User: The target is a YdhG-like domain-containing protein: MVGKLDSLTFAKKINMRKENFFQPTTSMPTTVDEYLATLPGDVRDALEKLRRTIKSIVPGAEERIAYRIPIFRLERDLVGFSAQRNPQKRLCSFYTMSPPLVKAMKKDLQNYRVSGATIHFIPEKPLPAALVKKIVRARVKELSVKARKYKS

The starting minibinder is: QEEFLSREENARFIEQMEIEPDSPEDYFYRFLILLEILHDQGLVDPREFVKVFMEVLGLDAEDRRRFRRFMKRRPPRNFDEFLEYFD

Computed backbone of the complex, before any changes:
């Protein structure tokens, strides 16, 4: 079904550049440090801890703002995180960006709030560093396999 | 509420998706990931995002009908629900 779409037509439409449509607001954070600085202290500290754990596994990854959230990138986007926009919710998200990975880690994740490929937590109950590291390592492996597949 | 992205902002995020050549399945996979990230933030109405996706990318009538039928019942909550249309 999905394979009925002409991949060349997709590539042409995706590669179209619409300068008139590509005008981000300048009021949004452009760096991860700026993003974190906008957050309440406990949420900021929890996400900074998560950030440090990810960085320990992928120190060479680029930190960027994409989709209005912090994203770690190795050649491709790897994982990301955010705070809920309503500050009163104090809810944090860790984006694994891999539904298959979350499915394979069902036992590791059975006591956590998971929606699709996203893991939710509150500052008082941060994700264990070992869990985060396992996820990040698995994502790196997934992307390295994909990179070999698409080198043609 | 004003927190939803505009049609133009939705189109911009769709244009920024990383697409593998010759891999339409990867395109829909990345679309679902993007939708999940934006929806989790409360930035999109999933029905509007799917509508913009279909219109900007010129999906054929068969794919548009599949997306529209699913969205009328309820938006997909995760990638597994989306894939059920393609079994």
């Amino acid at each position: 079904m999905v394979g009925k779409l002409d991949s060349l037509t997709f590539a042409k439409k995706i590669n179209m550049r619409k300068e008139n449509f590509f005008q981000p607001t300048t009021s949004m954070p452009t760096t991860v440090d700026e993003y974190l600085a906008t957050l309440p202290g406990d949420v900021r500290d929890a996400l900074e801890k998560l950030r440090r754990t990810i960085k320990s596994i992928v120190p060479g990854a680029e930190e960027r703002i994409a989709y209005r959230i912090p994203i770690f990138r190795l050649e491709r986007d790897l994982v990301g995180f955010s705070a809920q926009r309503n500050p009163q919710k104090r809810l944090c998200s860790f984006y694994t960006m891999s539904p298959p990975l979350v499915k394979a880690m069902k036992k590791d994740l059975q006591n956590y709030r998971v929606s699709g490929a996203t893991i939710h937590f509150i500052p008082e109950k941060p994700l264990p560093a070992a869990l985060v590291k396992k996820i990040v390592r698995a994502r790196v492996k997934e992307l390295s396999v994909k990179a070999r597949k698409y080198k043609s | 509420q004003e927190e939803f992205l505009s049609r133009e902002e939705n189109a911009r995020f769709i244009e920024q998706m990383e697409i593998e050549p010759d891999s339409p399945e990867d395109y829909f996979y990345r679309f679902l990931i993007l939708l999940e990230i934006l929806h989790d933030q409360g930035l999109v109405d999933p029905r509007e995002f799917v509508k913009v996706f279909m219109e900007v990318l010129g999906l054929d009538a068969e794919d548009r009908r599949r997306f529209r039928r699913f969205m009328k019942r309820r938006p997909p909550r995760n990638f597994d629900e989306f894939l059920e249309y393609f079994d």

Reply: Every structure here, and every gain, loss or tie in binding, is a computational estimate rather than a measurement.

User: Binder Tyr29 rests against target Pro99 and Pro100, while Glu2 has no steady partner. Do Glu2 to Asn and Tyr29 to Ser damage the interface?

Reply: No, they likely benefit binding, and this design becomes the parent. Asn2 grazes target Arg85, Ser29 loses the proline contacts, and the binder shifts, pairing its Asp26 with target Arg76. Repositioning may help, but neither mutation can be credited alone.

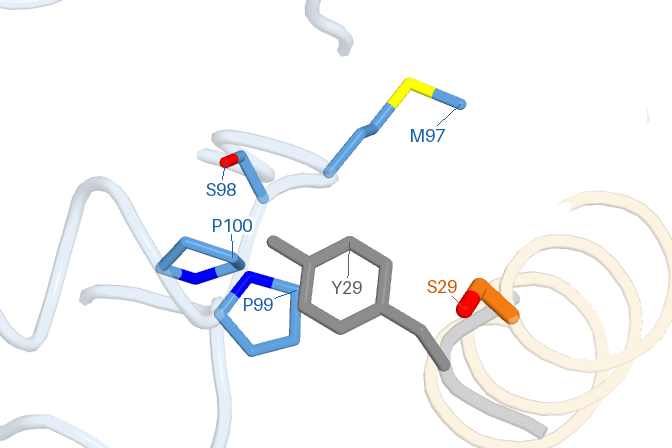
Tyr29 to Ser near target Pro99 and Pro100, with the old side chain gray, the new one orange and target residues blue. The close-ups each come from a single predicted structure, whose polar contacts are dashed; some don't hold up in repeat predictions, and the text doesn't count them.

User: Binder Glu3 brushes target Arg85, and Asp26 forms salt bridges with target Arg76 and Lys146. Is the design with Glu3 to Thr and Asp26 to His worse than the parent?

Reply: No, it is predicted to be equivalent, so the parent stays. Thr3 still brushes Arg85, and His26 hydrogen-bonds to target Tyr150, perhaps offsetting the lost bridges.

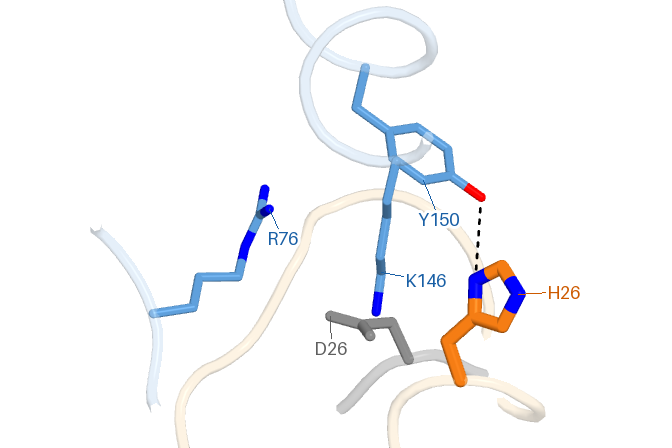
Asp26 to His beside target Arg76, Lys146 and Tyr150.

User: Leu34, in the binder's second helix, lies against target Tyr67. Leu34 to Tyr: keep or toss?

Reply: Toss; predicted binding worsens sharply. Tyr34 still meets Tyr67, but the binder moves and its Gln41 loses a hydrogen bond to that residue's backbone. The larger, more polar ring probably fits poorly.

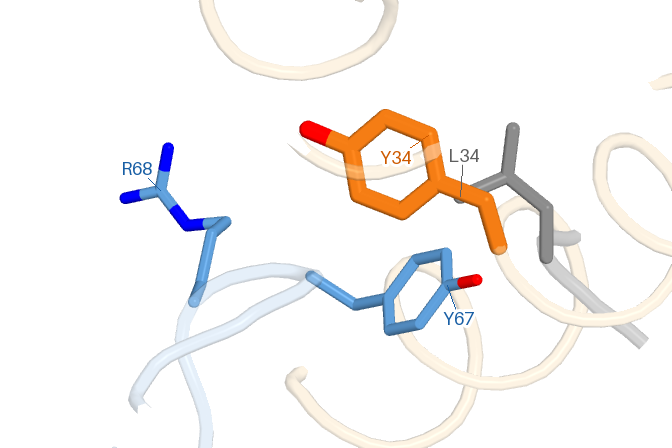
Leu34 to Tyr with target Tyr67 and Arg68.

User: Binder Asp26 pairs with target Arg76 and Lys146, while Glu36 sits against target Gly116 and hydrogen-bonds to Ala117 and Thr118. Assume Asp26 to Tyr and Glu36 to Ile are introduced. Is binding predicted to drop?

Reply: Yes, it is predicted to drop steeply. In a shifted pose, Tyr26 hydrogen-bonds to Arg76, and Ile36 touches target Pro99 and Ala117. Isoleucine's side chain cannot replace glutamate's hydrogen bonds, a plausible cause, though not isolated here.

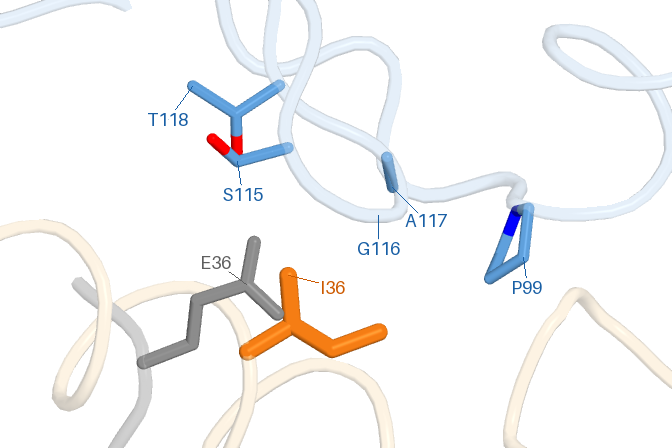
Glu36 to Ile near target Pro99, Gly116, Ala117 and Thr118.

User: Binder loop residue Glu18 pairs with target Arg73 but lies near the like-charged Asp77; binder Arg66 grazes target Lys4. Do Glu18 to Ile and Arg66 to Ala make the binder stickier?

Reply: No, it is modelled as about equally sticky, and neither is kept. Both new residues lack steady contacts, but the binder shifts and its Glu20 picks up Arg73, possibly compensating.

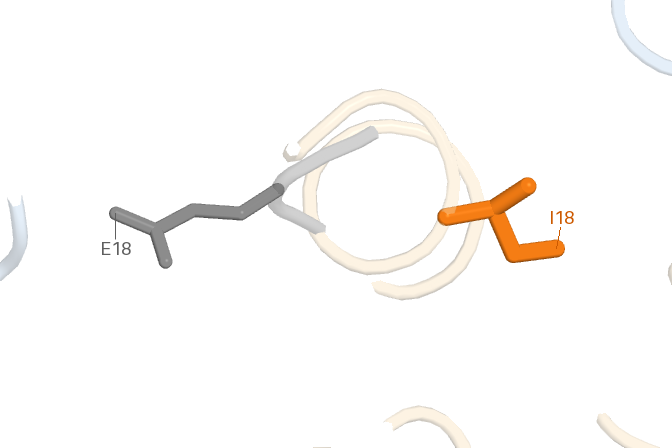
Glu18 to Ile, with the old binder laid onto the new pose and no target residue close enough to draw.

User: Binder Glu9, in the first helix, forms a salt bridge with target Arg68, and Leu38 leans on target Tyr67. Do Glu9 to Asp and Leu38 to Ala harm the interface?

Reply: Yes, binding likely suffers. The pose changes, Asp9 scarcely reaches Arg68, and Ala38 has no lasting contact. Shortening either side chain could be responsible.

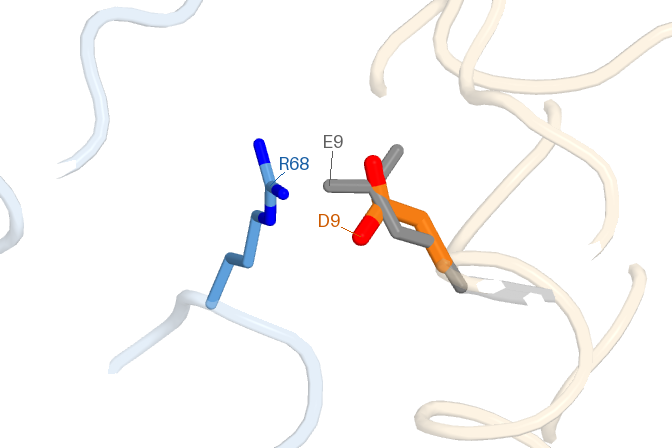
Glu9 to Asp near target Arg68, with the old binder laid onto the new pose.

User: Binder Arg30 sits near the like-charged target Arg76, and Val56 skims target Arg17. Is the design with Arg30 to Asp and Val56 to Lys a worse binder?

Reply: No, it is computed to be equivalent, and the parent stands. Lys56 grazes target Glu19. Asp30 gains a salt bridge to Arg76 as binder Asp26 loses its own, so the changes may cancel.

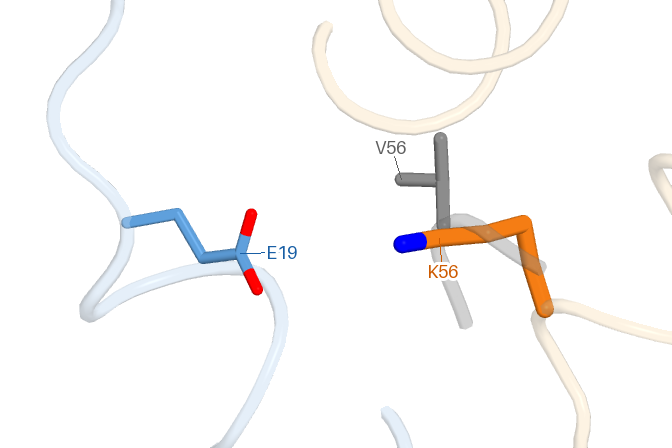
Val56 to Lys beside target Glu19.

User: Neither binder Arg74, in a loop, nor Asp80, in the last helix, steadily touches the target. Arg74 to Tyr with Asp80 to Glu: keep or toss?

Reply: Keep; predicted binding improves, making this the parent. Tyr74 settles against target Pro99, Pro100 and Lys103, while Glu80 stays free. The binder shifts, bringing its Leu32 onto Pro99 too. Aromatic rings suit proline surfaces, which may explain the gain, although the mutations are not tested separately.

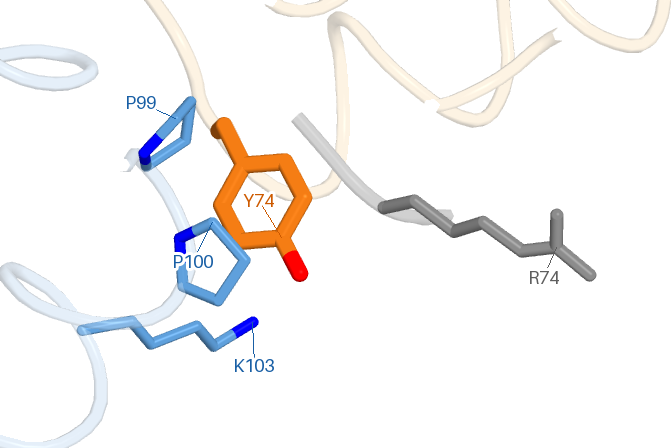
Arg74 to Tyr near target Pro99, Pro100 and Lys103, with the old binder laid onto the new pose.

User: Gln1, at the binder's tip, has no stable target contact. Assuming Gln1 to Phe, is binding predicted to drop?

Reply: Yes, it is predicted to drop. Phe1 only skims target Arg85, and a changed pose takes binder Ser29 and Leu32 off target Pro99. The ring seems to offer little in return.

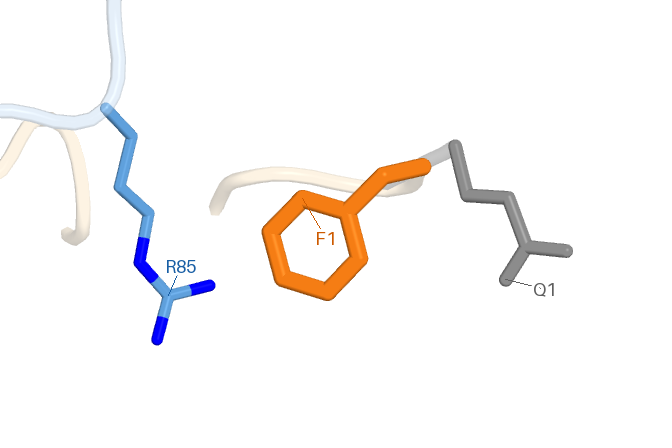
Gln1 to Phe near target Arg85, with the old binder laid onto the new pose.

User: Binder Glu18 pairs with target Arg73, and Leu34 contacts target Tyr67. Do Glu18 to Lys and Leu34 to Tyr make the binder stickier?

Reply: No, it is predicted to be less sticky. Lys18 loses the salt bridge and merely brushes target Ile14, Arg17 and Lys18. Tyr34 adds contacts with target Met97 and Asp77, but the shifted binder loses some packing on target Pro99. Either mutation may contribute.

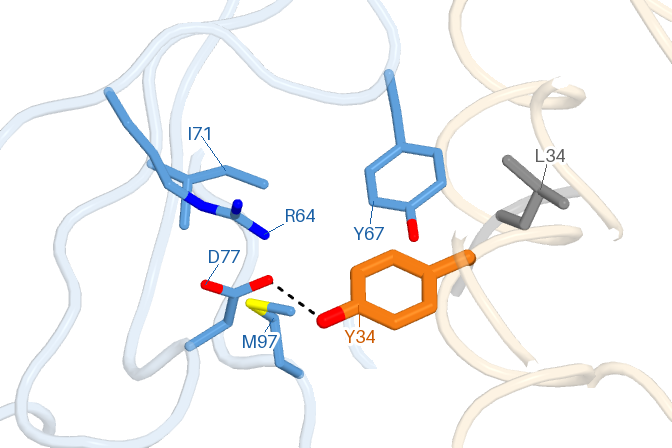
Leu34 to Tyr among target Tyr67, Asp77 and Met97.

User: Asp40, in the binder's second helix, hydrogen-bonds to target Ser93. Does Asp40 to Glu damage the interface?

Reply: No, it likely benefits binding, and this becomes the parent. Glu40 lies against Ser93, Tyr95 and His120 on the target's strands. The extra methylene probably lets it reach across this surface while keeping the same charge.

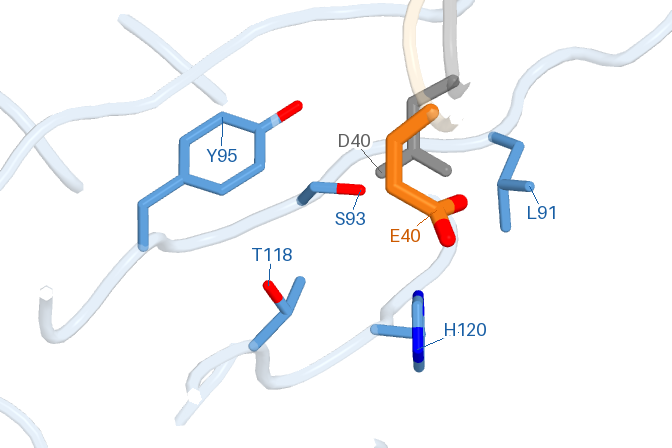
Asp40 to Glu with target Ser93, Tyr95 and His120.

User: Binder loop residue Glu20 pairs with target Arg76 and touches Tyr150, while binder Leu34 meets target Tyr67. Is the design with Glu20 to Pro and Leu34 to Tyr worse than the parent?

Reply: Yes, it is predicted to be far worse. Pro20 hardly touches Arg76, and Tyr34 hydrogen-bonds to Tyr67. The lost salt bridge and the bulkier ring could both be costly.

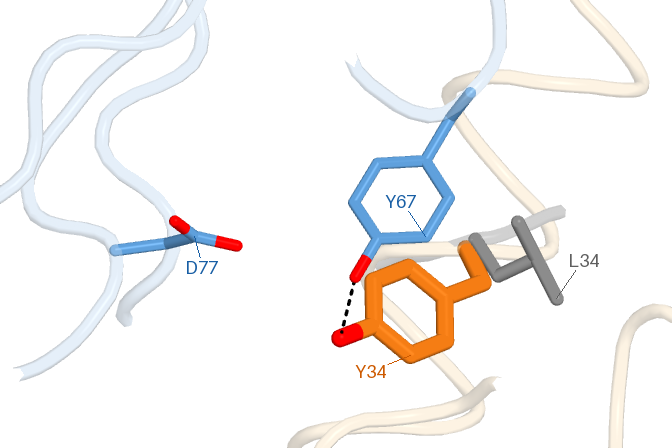
Leu34 to Tyr beside target Tyr67 and Asp77.

User: Binder Asp26 now only grazes target Lys146, and Arg30 has no steady partner. Asp26 to Gly with Arg30 to Gln: keep or toss?

Reply: Either; predicted binding is about the same, so the parent stays. Gly26 makes no lasting contact and Gln30 brushes target Tyr67, suggesting that these positions contribute little here.

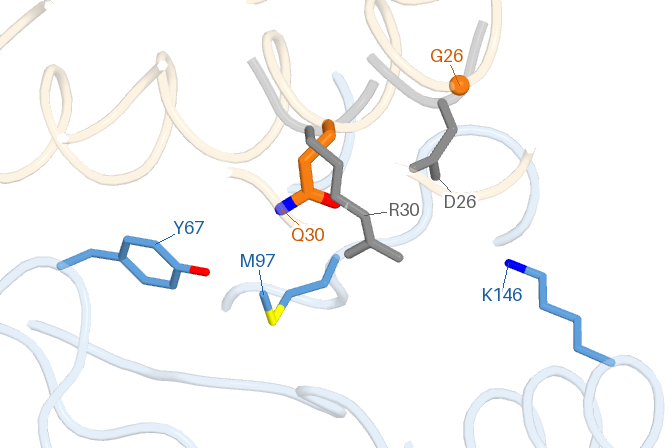
Arg30 to Gln and Asp26 to Gly near target Tyr67, Met97 and Lys146.

User: Binder Met17 sits in a loop without steady target contact. Assume Met17 to Glu is introduced. Is binding predicted to fall?

Reply: Yes, a large fall is predicted. Glu17 skims target Ile14 and Lys18, and binder Glu20 loses its bridge to target Arg76. Another charge may disturb this acidic loop, but the mutated residue's own contacts don't explain the result.

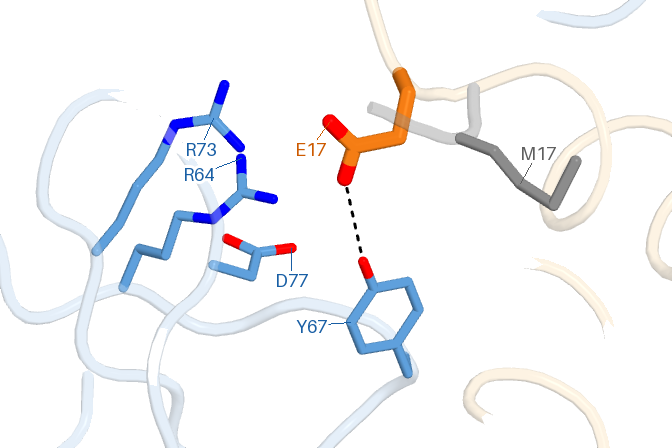
Met17 to Glu with target Tyr67, Arg73 and Asp77, the old binder laid onto the new pose.

User: Binder Leu34 rests on target Tyr67, and binder Arg73 grazes target Lys103. Do Leu34 to Asn and Arg73 to Lys make it stickier?

Reply: No, it is modelled as far less sticky. Asn34 touches and hydrogen-bonds to Tyr67, while Lys73 still grazes Lys103. Losing leucine's hydrophobic surface is the likelier cause, though not isolated.

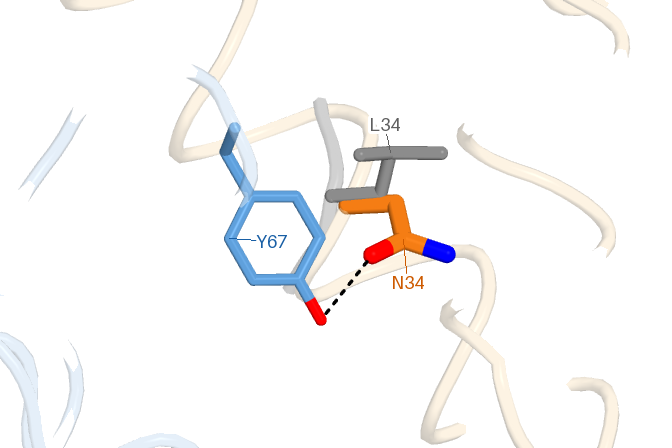
Leu34 to Asn beside target Tyr67.

User: With binder Leu34 against target Tyr67 in this parent, does Leu34 to Tyr alone damage the interface?

Reply: Yes, binding likely suffers greatly. Tyr34 contacts target Tyr67 and Met97 and hydrogen-bonds to Asp77, yet binder Glu20 loses target Arg76. Accommodating the ring apparently costs interactions elsewhere.

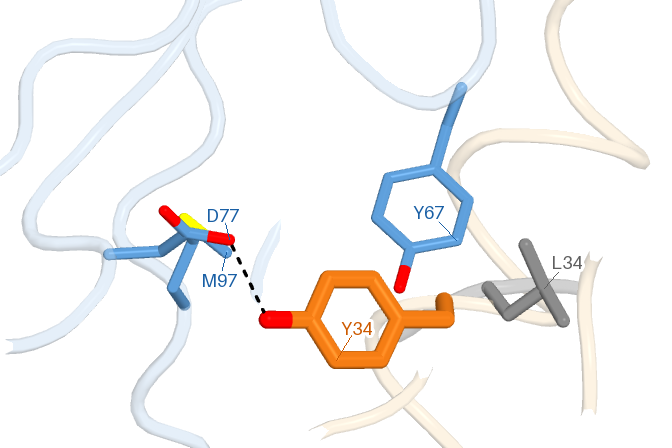
Leu34 to Tyr with target Tyr67, Asp77 and Met97.

User: Binder Glu20 bridges to target Arg76 and leans on Tyr150. Is the design with only Glu20 to Pro worse than the parent?

Reply: Yes, predicted binding is much worse. Pro20 just brushes target Ala11, while binder Ile19 now meets target Asn15 and Lys18. Proline removes the charge and restricts the backbone, probably reshaping the loop.

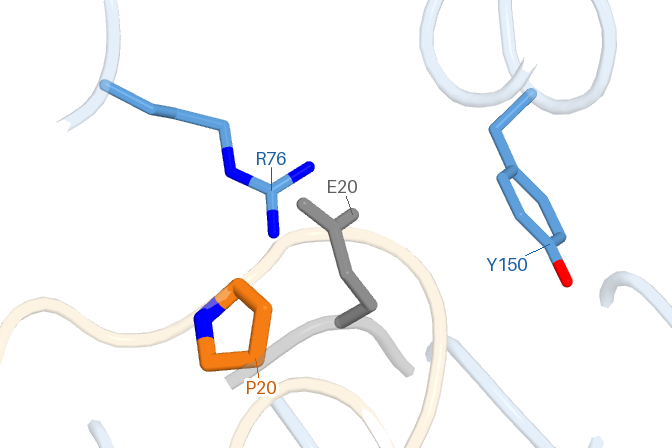
Glu20 to Pro with target Arg76 and Tyr150.

User: Binder Gln1 has no steady partner, and Glu18 pairs with target Arg73 and Arg76, near Asp77. Gln1 to Phe with Glu18 to Lys: keep or toss?

Reply: Toss; predicted binding worsens greatly. The binder cannot be placed reliably, so its new contacts are unknown. Lysine may be repelled by the arginines, which would fit the earlier tolerance of uncharged isoleucine, but Phe1 is also unfavorable alone in an earlier parent.

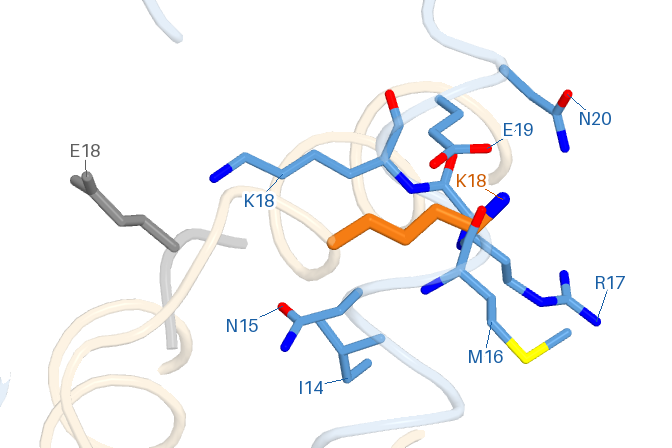
Glu18 to Lys, laid onto the parent's pose, with target residues Ile14 through Asn20.

User: Which design is best overall, and what does this target want?

Reply: The best carries Glu2 to Asn, Tyr29 to Ser, Asp40 to Glu, Arg74 to Tyr and Asp80 to Glu: QNEFLSREENARFIEQMEIEPDSPEDYFSRFLILLEILHEQGLVDPREFVKVFMEVLGLDAEDRRRFRRFMKRYPPRNFEEFLEYFD

It is predicted to bind far better than the start, with a confidently modelled interface.

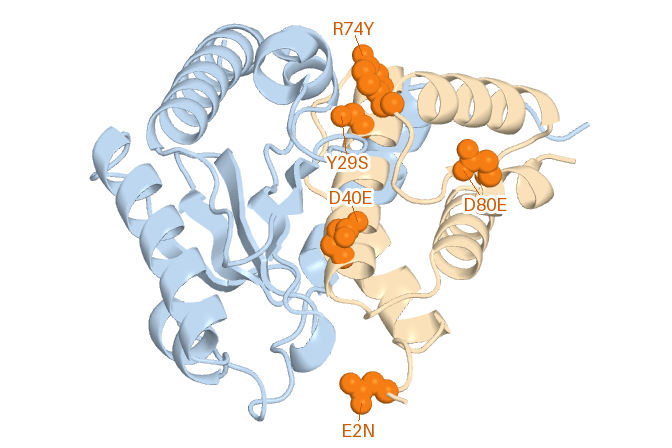
The final complex, target pale blue and binder pale orange, with side chains that differ from the start as orange spheres.

The predictions favor a second helix with aliphatic Ile33, Leu34 and Ile37 covering target Tyr67, Ile69, Tyr95 and Met97. Polar binder residues flank them: Glu36 hydrogen-bonds to target Gly116 through Thr118, Gln41 to the backbone of target Tyr67, and glutamate outperforms aspartate at binder position 40. They also favor acidic Glu18 and Glu20 facing target Arg73 and Arg76, and probably an aromatic ring at binder position 74 against target Pro99 and Pro100.

Binder positions 26 and 30 appear more tolerant. The predictions disfavor tyrosine at 34, proline at 20, glutamate at 17 and phenylalanine at 1. Less certainly, since they appear only in paired mutations, they also disfavor asparagine at 34, lysine at 18, isoleucine at 36 and shorter side chains at 9 and 38.